# Substitutions in a minibinder against antitermination protein Q

The binder covers a largely helical surface of bacterial antitermination protein Q, where arginines lie among leucines and polar side chains, bordered by loops. The starting design is an 84-residue minibinder that meets this surface mainly through helices 1 and 4. All structures and outcomes here are computed predictions, and no binding has been measured.

Target sequence: MQLDLREQAENDLAQWGLWAREKNLPTLKSQNLVTSRSVKLDINGCPLVIKDDYAQVLDASIARMRHLDPTYPLIARQYFSLGLSCRVIAQSTKINKDKVSSIVGEIVSWVACDLIKAA

Starting binder sequence: SEELREDIISDLEELAMVVKDAKKLNKAVNNAIREVKAGKLSASSVVKKYAGELKKRISKLKENKEIAEYYLGAIKRLAKQMDN

Folding the sequences together gives this model.
Amino acid sequence: MQLDLREQAENDLAQWGLWAREKNLPTLKSQNLVTSRSVKLDINGCPLVIKDDYAQVLDASIARMRHLDPTYPLIARQYFSLGLSCRVIAQSTKINKDKVSSIVGEIVSWVACDLIKAA
Amino acid sequence: SEELREDIISDLEELAMVVKDAKKLNKAVNNAIREVKAGKLSASSVVKKYAGELKKRISKLKENKEIAEYYLGAIKRLAKQMDN
């Protein structure tokens, strides 16, 4: 039984987010970071299992979105790596909350397309 | 490498967007971008030159402090990777 490519992309983005957070913020105190429920990020007890070389491929894929719009990698990092809600991201980026949510969905679709090409 | 240099520029530009309202910090970030693009110093050398000032100014942020710290970490990681 195969996973939905969109669900697989969400799982990979969650793992990429943890990988990037560990690399970029080596120590994070227990803080009131808002974790988005739609991305199924659970920082507590979630092991980082993604291979470093695959995480780097995802990181490069996310960076390439800057050619579409430089706010896409910003939103990807804030949503999937920092676990911020669309409301908080909207305040930070000065982008409408509903558009932030739409862009999160587009990021998932972008990565799902990369999964097809990698197959 | 040129790919790492481009990645450092991109991350610096994203940091500049995150700290747009912090005028002195934003200016320091934009100065670092200008120096990397000028090519007189390697991107890793420019990052090393500015890392202390950027860290100090980020620590004083009232808003987006953790987001800015994330970007400085990413930038420093790329600079370290460039130096091996």

## 1. Glycine 73 to arginine

As a result of changing glycine 73 to arginine, predicted affinity is lost. Gly73, on binder helix 4, only grazes target Asn24, and the variant cannot be placed reliably on the target. A long side chain may lack room here.

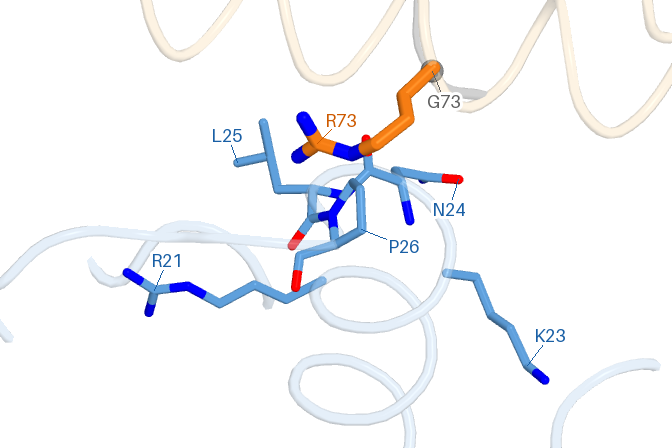
Glycine 73 to arginine, overlaid on the earlier pose near target Lys23 and Asn24, with the old residue gray, the new one orange and target residues blue. Throughout, dashed lines are the polar contacts of just the one model drawn; the discussion ignores those that don't recur across predictions.

## 2. Glutamate 66 to histidine

In silico, the glutamate 66 to histidine variant's affinity declines relative to the best design so far. This helix 4 glutamate lightly touches target Leu25 and Leu33, whereas the histidine design has no dependable pose. Such marginal contacts do not explain the decline.

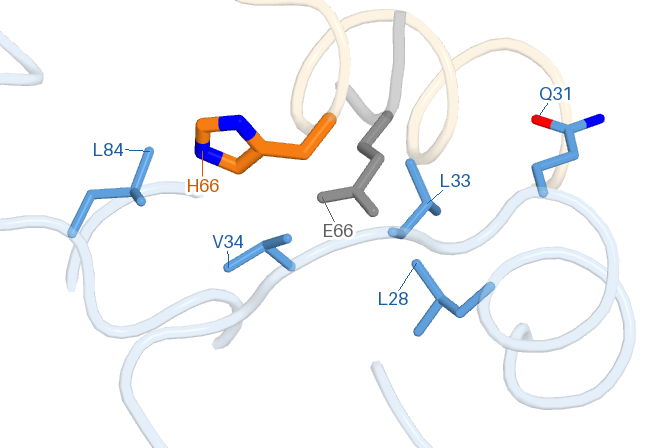
Glutamate 66 to histidine, near target Leu28, Gln31 and Leu33.

## 3. Alanine 74 to asparagine

With the best design so far as the baseline, alanine 74 to asparagine lowers predicted affinity. Ala74, on helix 4, just reaches target Asn24, and the variant's placement is uncertain. The larger amide may crowd this spot.

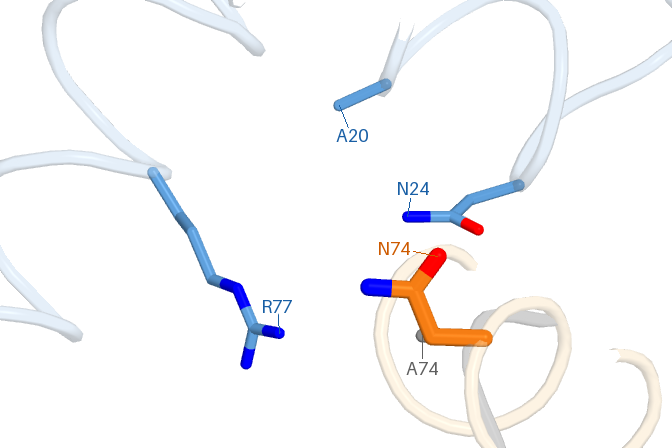
Alanine 74 to asparagine, overlaid on the earlier pose near target Asn24 and Arg77.

## 4. Isoleucine 67 to asparagine

The isoleucine 67 to asparagine variant is predicted to engage the target less strongly than the best design so far. From helix 4, Ile67 rests against target Gln78, Leu82 and Leu84. No reliable complex emerges with asparagine, probably because a polar amide is a poor partner for the two leucines.

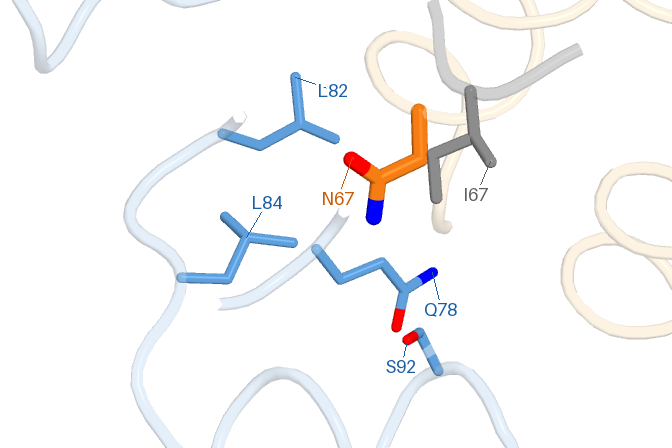
Isoleucine 67 to asparagine, near target Gln78, Leu82 and Leu84.

## 5. Valine 18 to tyrosine

Changing valine 18 to tyrosine costs predicted affinity. Val18, on helix 1, brushes target Leu74 and Gln78. The variant lacks a settled pose, and the aromatic ring may be too large for this site.

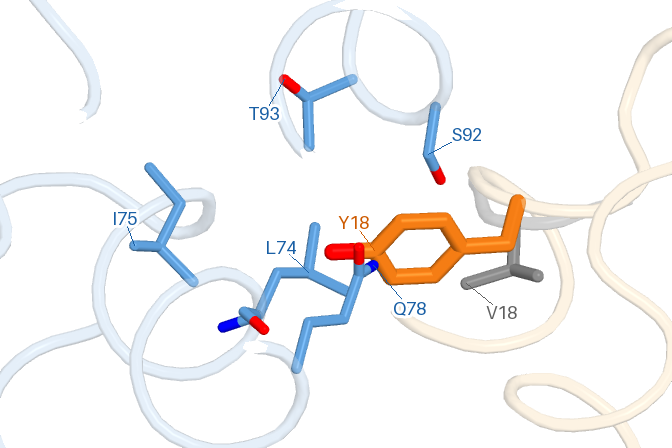
Valine 18 to tyrosine, overlaid on the earlier pose near target Leu74 and Gln78.

## 6. Alanine 74 to serine

In silico, the alanine 74 to serine variant's affinity is on par with the best design so far, although its pose is uncertain. Serine is close to alanine in size, which suggests that bulk matters more than polarity beside target Asn24. Alanine is retained.

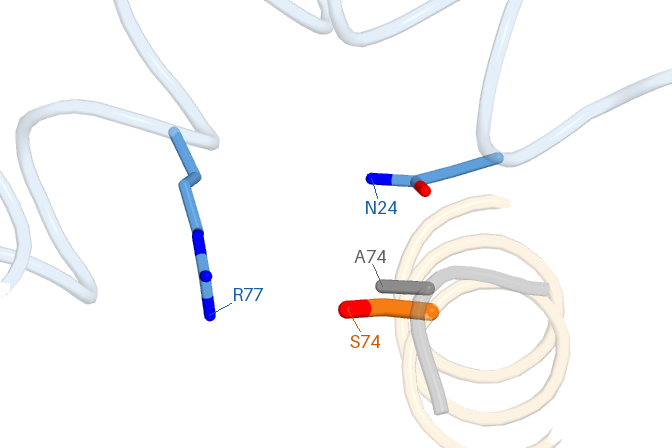
Alanine 74 to serine, near target Asn24 and Arg77.

## 7. Arginine 34 to lysine

Substituting arginine 34 to lysine keeps predicted affinity about at baseline. Neither residue makes a lasting target contact from helix 2, and the positive charge is conserved. Binder Asn64 gains a contact with target Ser92 without evident benefit, and arginine is retained.

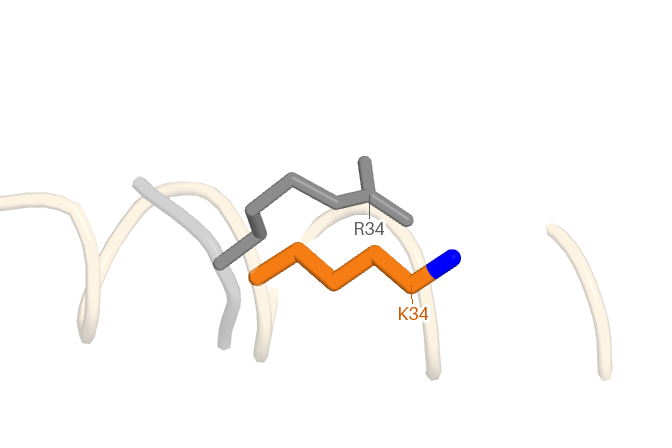
Arginine 34 to lysine, with no target residue close enough to draw.

## 8. Aspartate 11 to threonine

The aspartate 11 to threonine variant is predicted to engage the target far more strongly than the best design so far, and is carried forward. On helix 1, Asp11 forms a salt bridge with target Arg77, which threonine scarcely touches. Elsewhere, binder Glu3 gains a salt bridge with target Arg66, and binder Tyr70 meets target Arg21. Binder Glu14, Ile67 and Tyr71 lose contact with target Pro73, Gln78 and Leu74, respectively.

The local contacts do not explain the gain. Binder Glu14 already pairs with target Arg77, so a second carboxylate may be unnecessary, and removing it may let the interface settle differently.

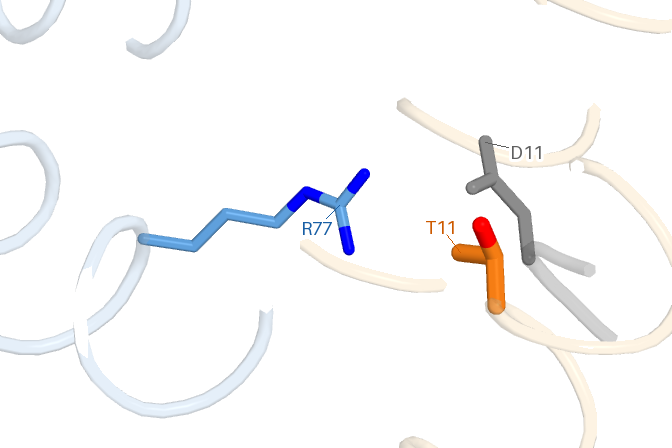
Aspartate 11 to threonine, near target Arg77.

## 9. Leucine 41 to valine

As a result of changing leucine 41 to valine, predicted affinity is essentially neither gained nor lost. The position lies in a binder loop, where neither side chain makes sustained contact with the target. Leucine is retained.

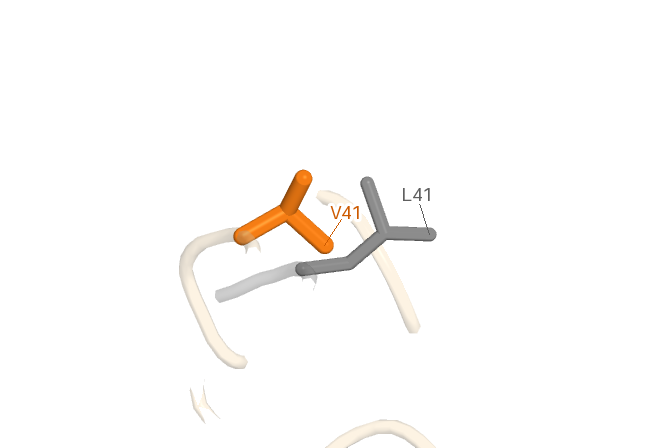
Leucine 41 to valine, with no target residue close enough to draw.

## 10. Alanine 74 to isoleucine

In silico, the alanine 74 to isoleucine variant's affinity falls below that of the best design so far. Isoleucine presses against target Asn24 and Arg77, going beyond alanine's light touch, but binder Tyr70 loses its contact with target Arg21. Together with the asparagine and serine designs, this suggests that a larger residue here disturbs the neighboring packing.

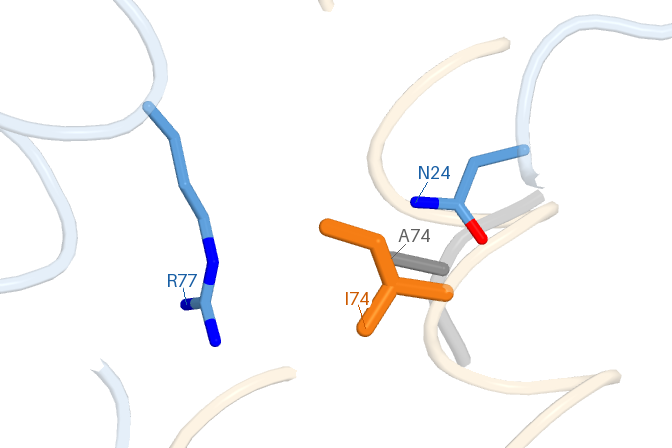
Alanine 74 to isoleucine, near target Asn24 and Arg77.

## 11. Serine 10 to isoleucine

Against the best design so far, serine 10 to isoleucine sharply lowers predicted affinity. At this stage Ser10, on helix 1, only skims target Arg66, and the variant has no trustworthy pose. A branched, nonpolar side chain may fit poorly beside that arginine.

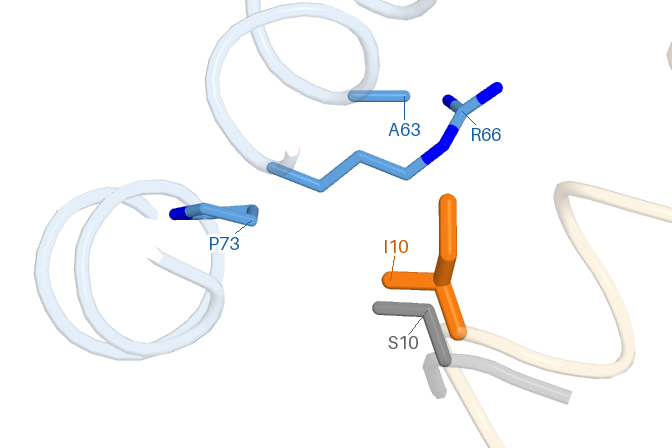
Serine 10 to isoleucine, near target Ala63, Arg66 and Pro73.

## 12. Aspartate 7 to phenylalanine

The aspartate 7 to phenylalanine variant is modelled to engage the target more strongly than the best design so far, and is carried forward. This helix 1 position trades a salt bridge with target Arg66 for packing against target Asp59 and Ala63. Binder Glu3 also loses its bridge to Arg66. Binder Thr11 gains a hydrogen bond to target Arg77 and binder Tyr71 packs against that residue, although the binder's own Arg77 now brings a like charge close to it.

Covering the small, nonpolar Ala63 with a ring plausibly outweighs the lost ion pairs, which are often worth little when exposed to water.

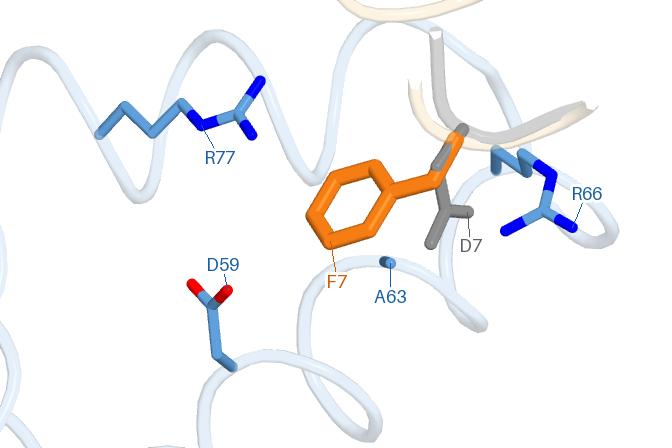
Aspartate 7 to phenylalanine, near target Asp59, Ala63 and Arg66.

## 13. Glutamate 66 to aspartate

Changing glutamate 66 to aspartate leaves predicted affinity about the same. Glu66 now lies against target Leu33, while the shorter aspartate only grazes target Leu25. Given the histidine result, the acidic group may matter more than this packing, though no charged partner is evident. Glutamate is retained.

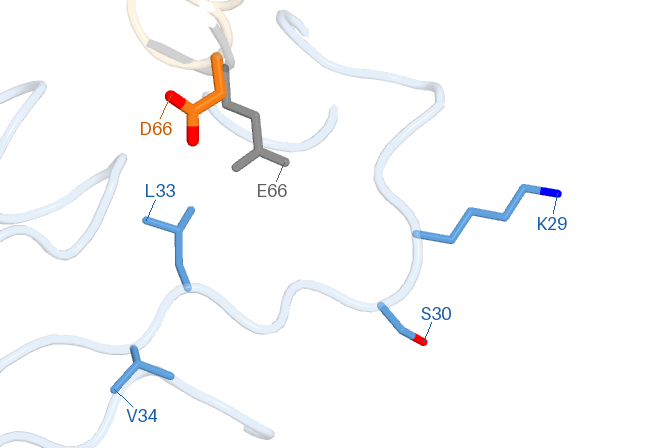
Glutamate 66 to aspartate, near target Lys29, Ser30 and Leu33.

## 14. Tyrosine 70 to asparagine

In silico, the tyrosine 70 to asparagine variant's affinity declines steeply relative to the best design so far. From helix 4, Tyr70 nestles among target Arg21, Asn24, Leu25, Arg77, Ser81 and Leu82, and hydrogen-bonds to Asn24 and Ser81. The variant cannot be positioned with confidence. Asparagine can form hydrogen bonds but probably lacks the reach and nonpolar surface to fill this site.

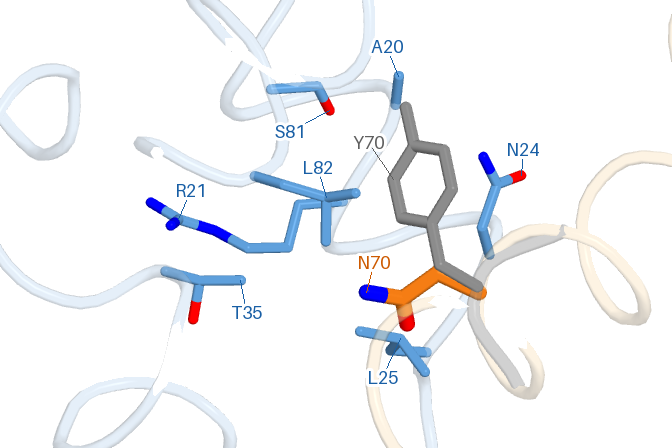
Tyrosine 70 to asparagine, overlaid on the earlier pose near target Asn24, Leu25, Ser81 and Leu82.

## 15. Leucine 78 to tyrosine

With the best design so far as the baseline, leucine 78 to tyrosine raises predicted affinity, and the substitution is carried forward. Leu78, on helix 4, hardly reaches target Asp59, whereas tyrosine hydrogen-bonds to target Asp59 and Arg77. Its hydroxyl can both donate and accept, which likely suits this oppositely charged pair.

Binder Glu6 and Phe7 also gain packing against target Arg66 and Arg64, respectively. Binder Thr11 loses its hydrogen bond to target Arg77, and the close approach between the two chains' Arg77 residues disappears.

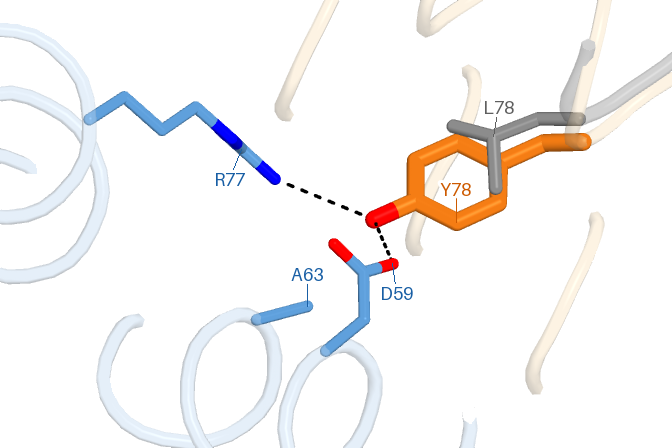
Leucine 78 to tyrosine, near target Asp59, Ala63 and Arg77.

## 16. Glycine 73 to asparagine

The glycine 73 to asparagine variant is predicted to engage the target less strongly than the best design so far. Asparagine turns a faint contact with target Asn24 into packing and a hydrogen bond to its backbone, and binder Ser10 gains contact with target Arg66. However, binder Tyr70 loses target Arg21. As with arginine here, added bulk may keep helix 4 from seating closely.

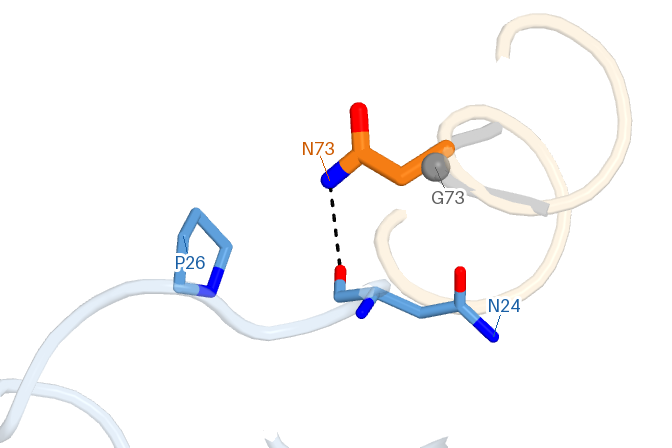
Glycine 73 to asparagine, near target Asn24 and Pro26.

## 17. Glutamate 14 to arginine

As a result of changing glutamate 14 to arginine, much predicted affinity is lost. Glu14, on helix 1, lies against target Leu74 and forms a salt bridge with target Arg77. The variant yields no reliable pose, probably because charge reversal replaces that attraction with repulsion.

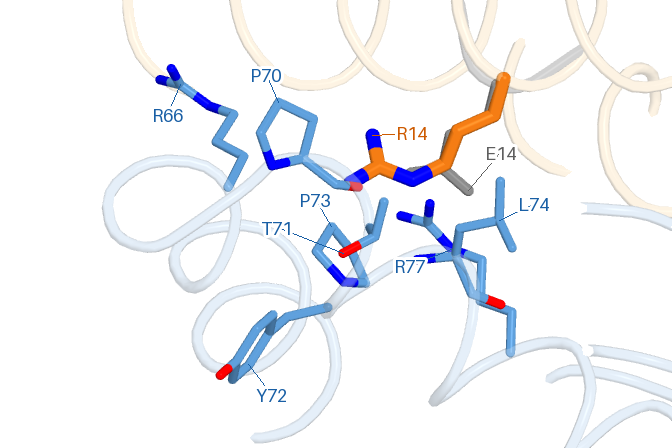
Glutamate 14 to arginine, overlaid on the earlier pose near target Leu74 and Arg77.

## 18. Glutamate 3 to aspartate

In silico, the glutamate 3 to aspartate variant's affinity declines relative to the best design so far. Glu3, on helix 1, now forms a salt bridge with target Arg64, whereas aspartate holds no stable target contact. Binder Phe7 also loses its packing against Arg64. With the charge conserved, the shorter reach is the likely cause.

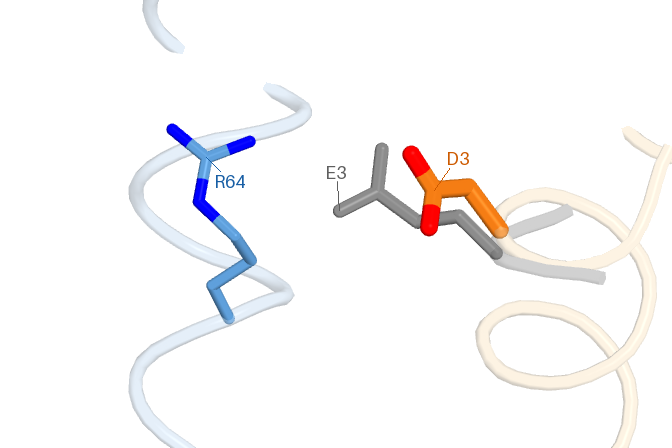
Glutamate 3 to aspartate, near target Arg64.

## The final design and what the target favors

The best design overall is design 15, which combines aspartate 11 to threonine, aspartate 7 to phenylalanine and leucine 78 to tyrosine. Its predicted affinity is far above that of the starting design, and its interface is modelled with confidence.

Final binder sequence: SEELREFIISTLEELAMVVKDAKKLNKAVNNAIREVKAGKLSASSVVKKYAGELKKRISKLKENKEIAEYYLGAIKRYAKQMDN

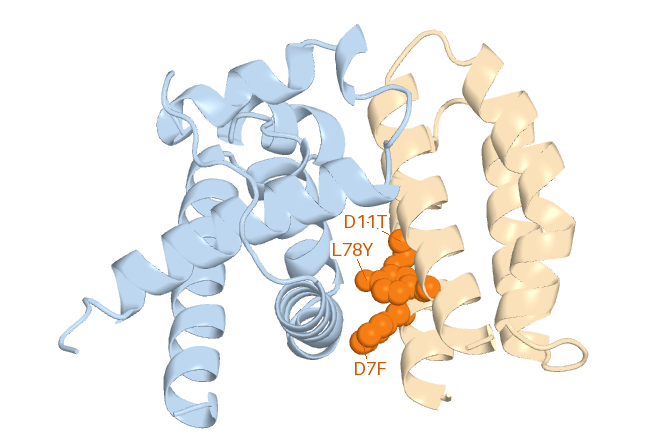
The whole final complex, with the target pale blue, the binder pale orange and the side chains that differ from the start as orange spheres.

On binder helix 4, the predictions favor a tyrosine at 70 that fills the site between target Leu25, Ser81 and Leu82, a nonpolar residue at 67 against target Leu82 and Leu84, and a tyrosine at 78 linking target Asp59 and Arg77. On helix 1, they favor an aromatic ring at 7 over target Ala60 and Ala63, glutamates at 3 and 14 that reach target Arg64 and Arg77, and threonine over aspartate at 11. Binder Glu6, Met17, Lys20, Tyr71 and Arg77 also contact the target in the final model, but their side chains are untested.

The predictions disfavor added bulk at binder positions 10, 18, 73 and 74, histidine at 66, a positive charge at 14, a shorter acid at 3, and asparagine at 67 or 70. Contacts alone are an unreliable guide on this surface: larger residues at 73 and 74 add contacts yet lower predicted affinity, while the substitutions at 7 and 11 give up salt bridges and raise it.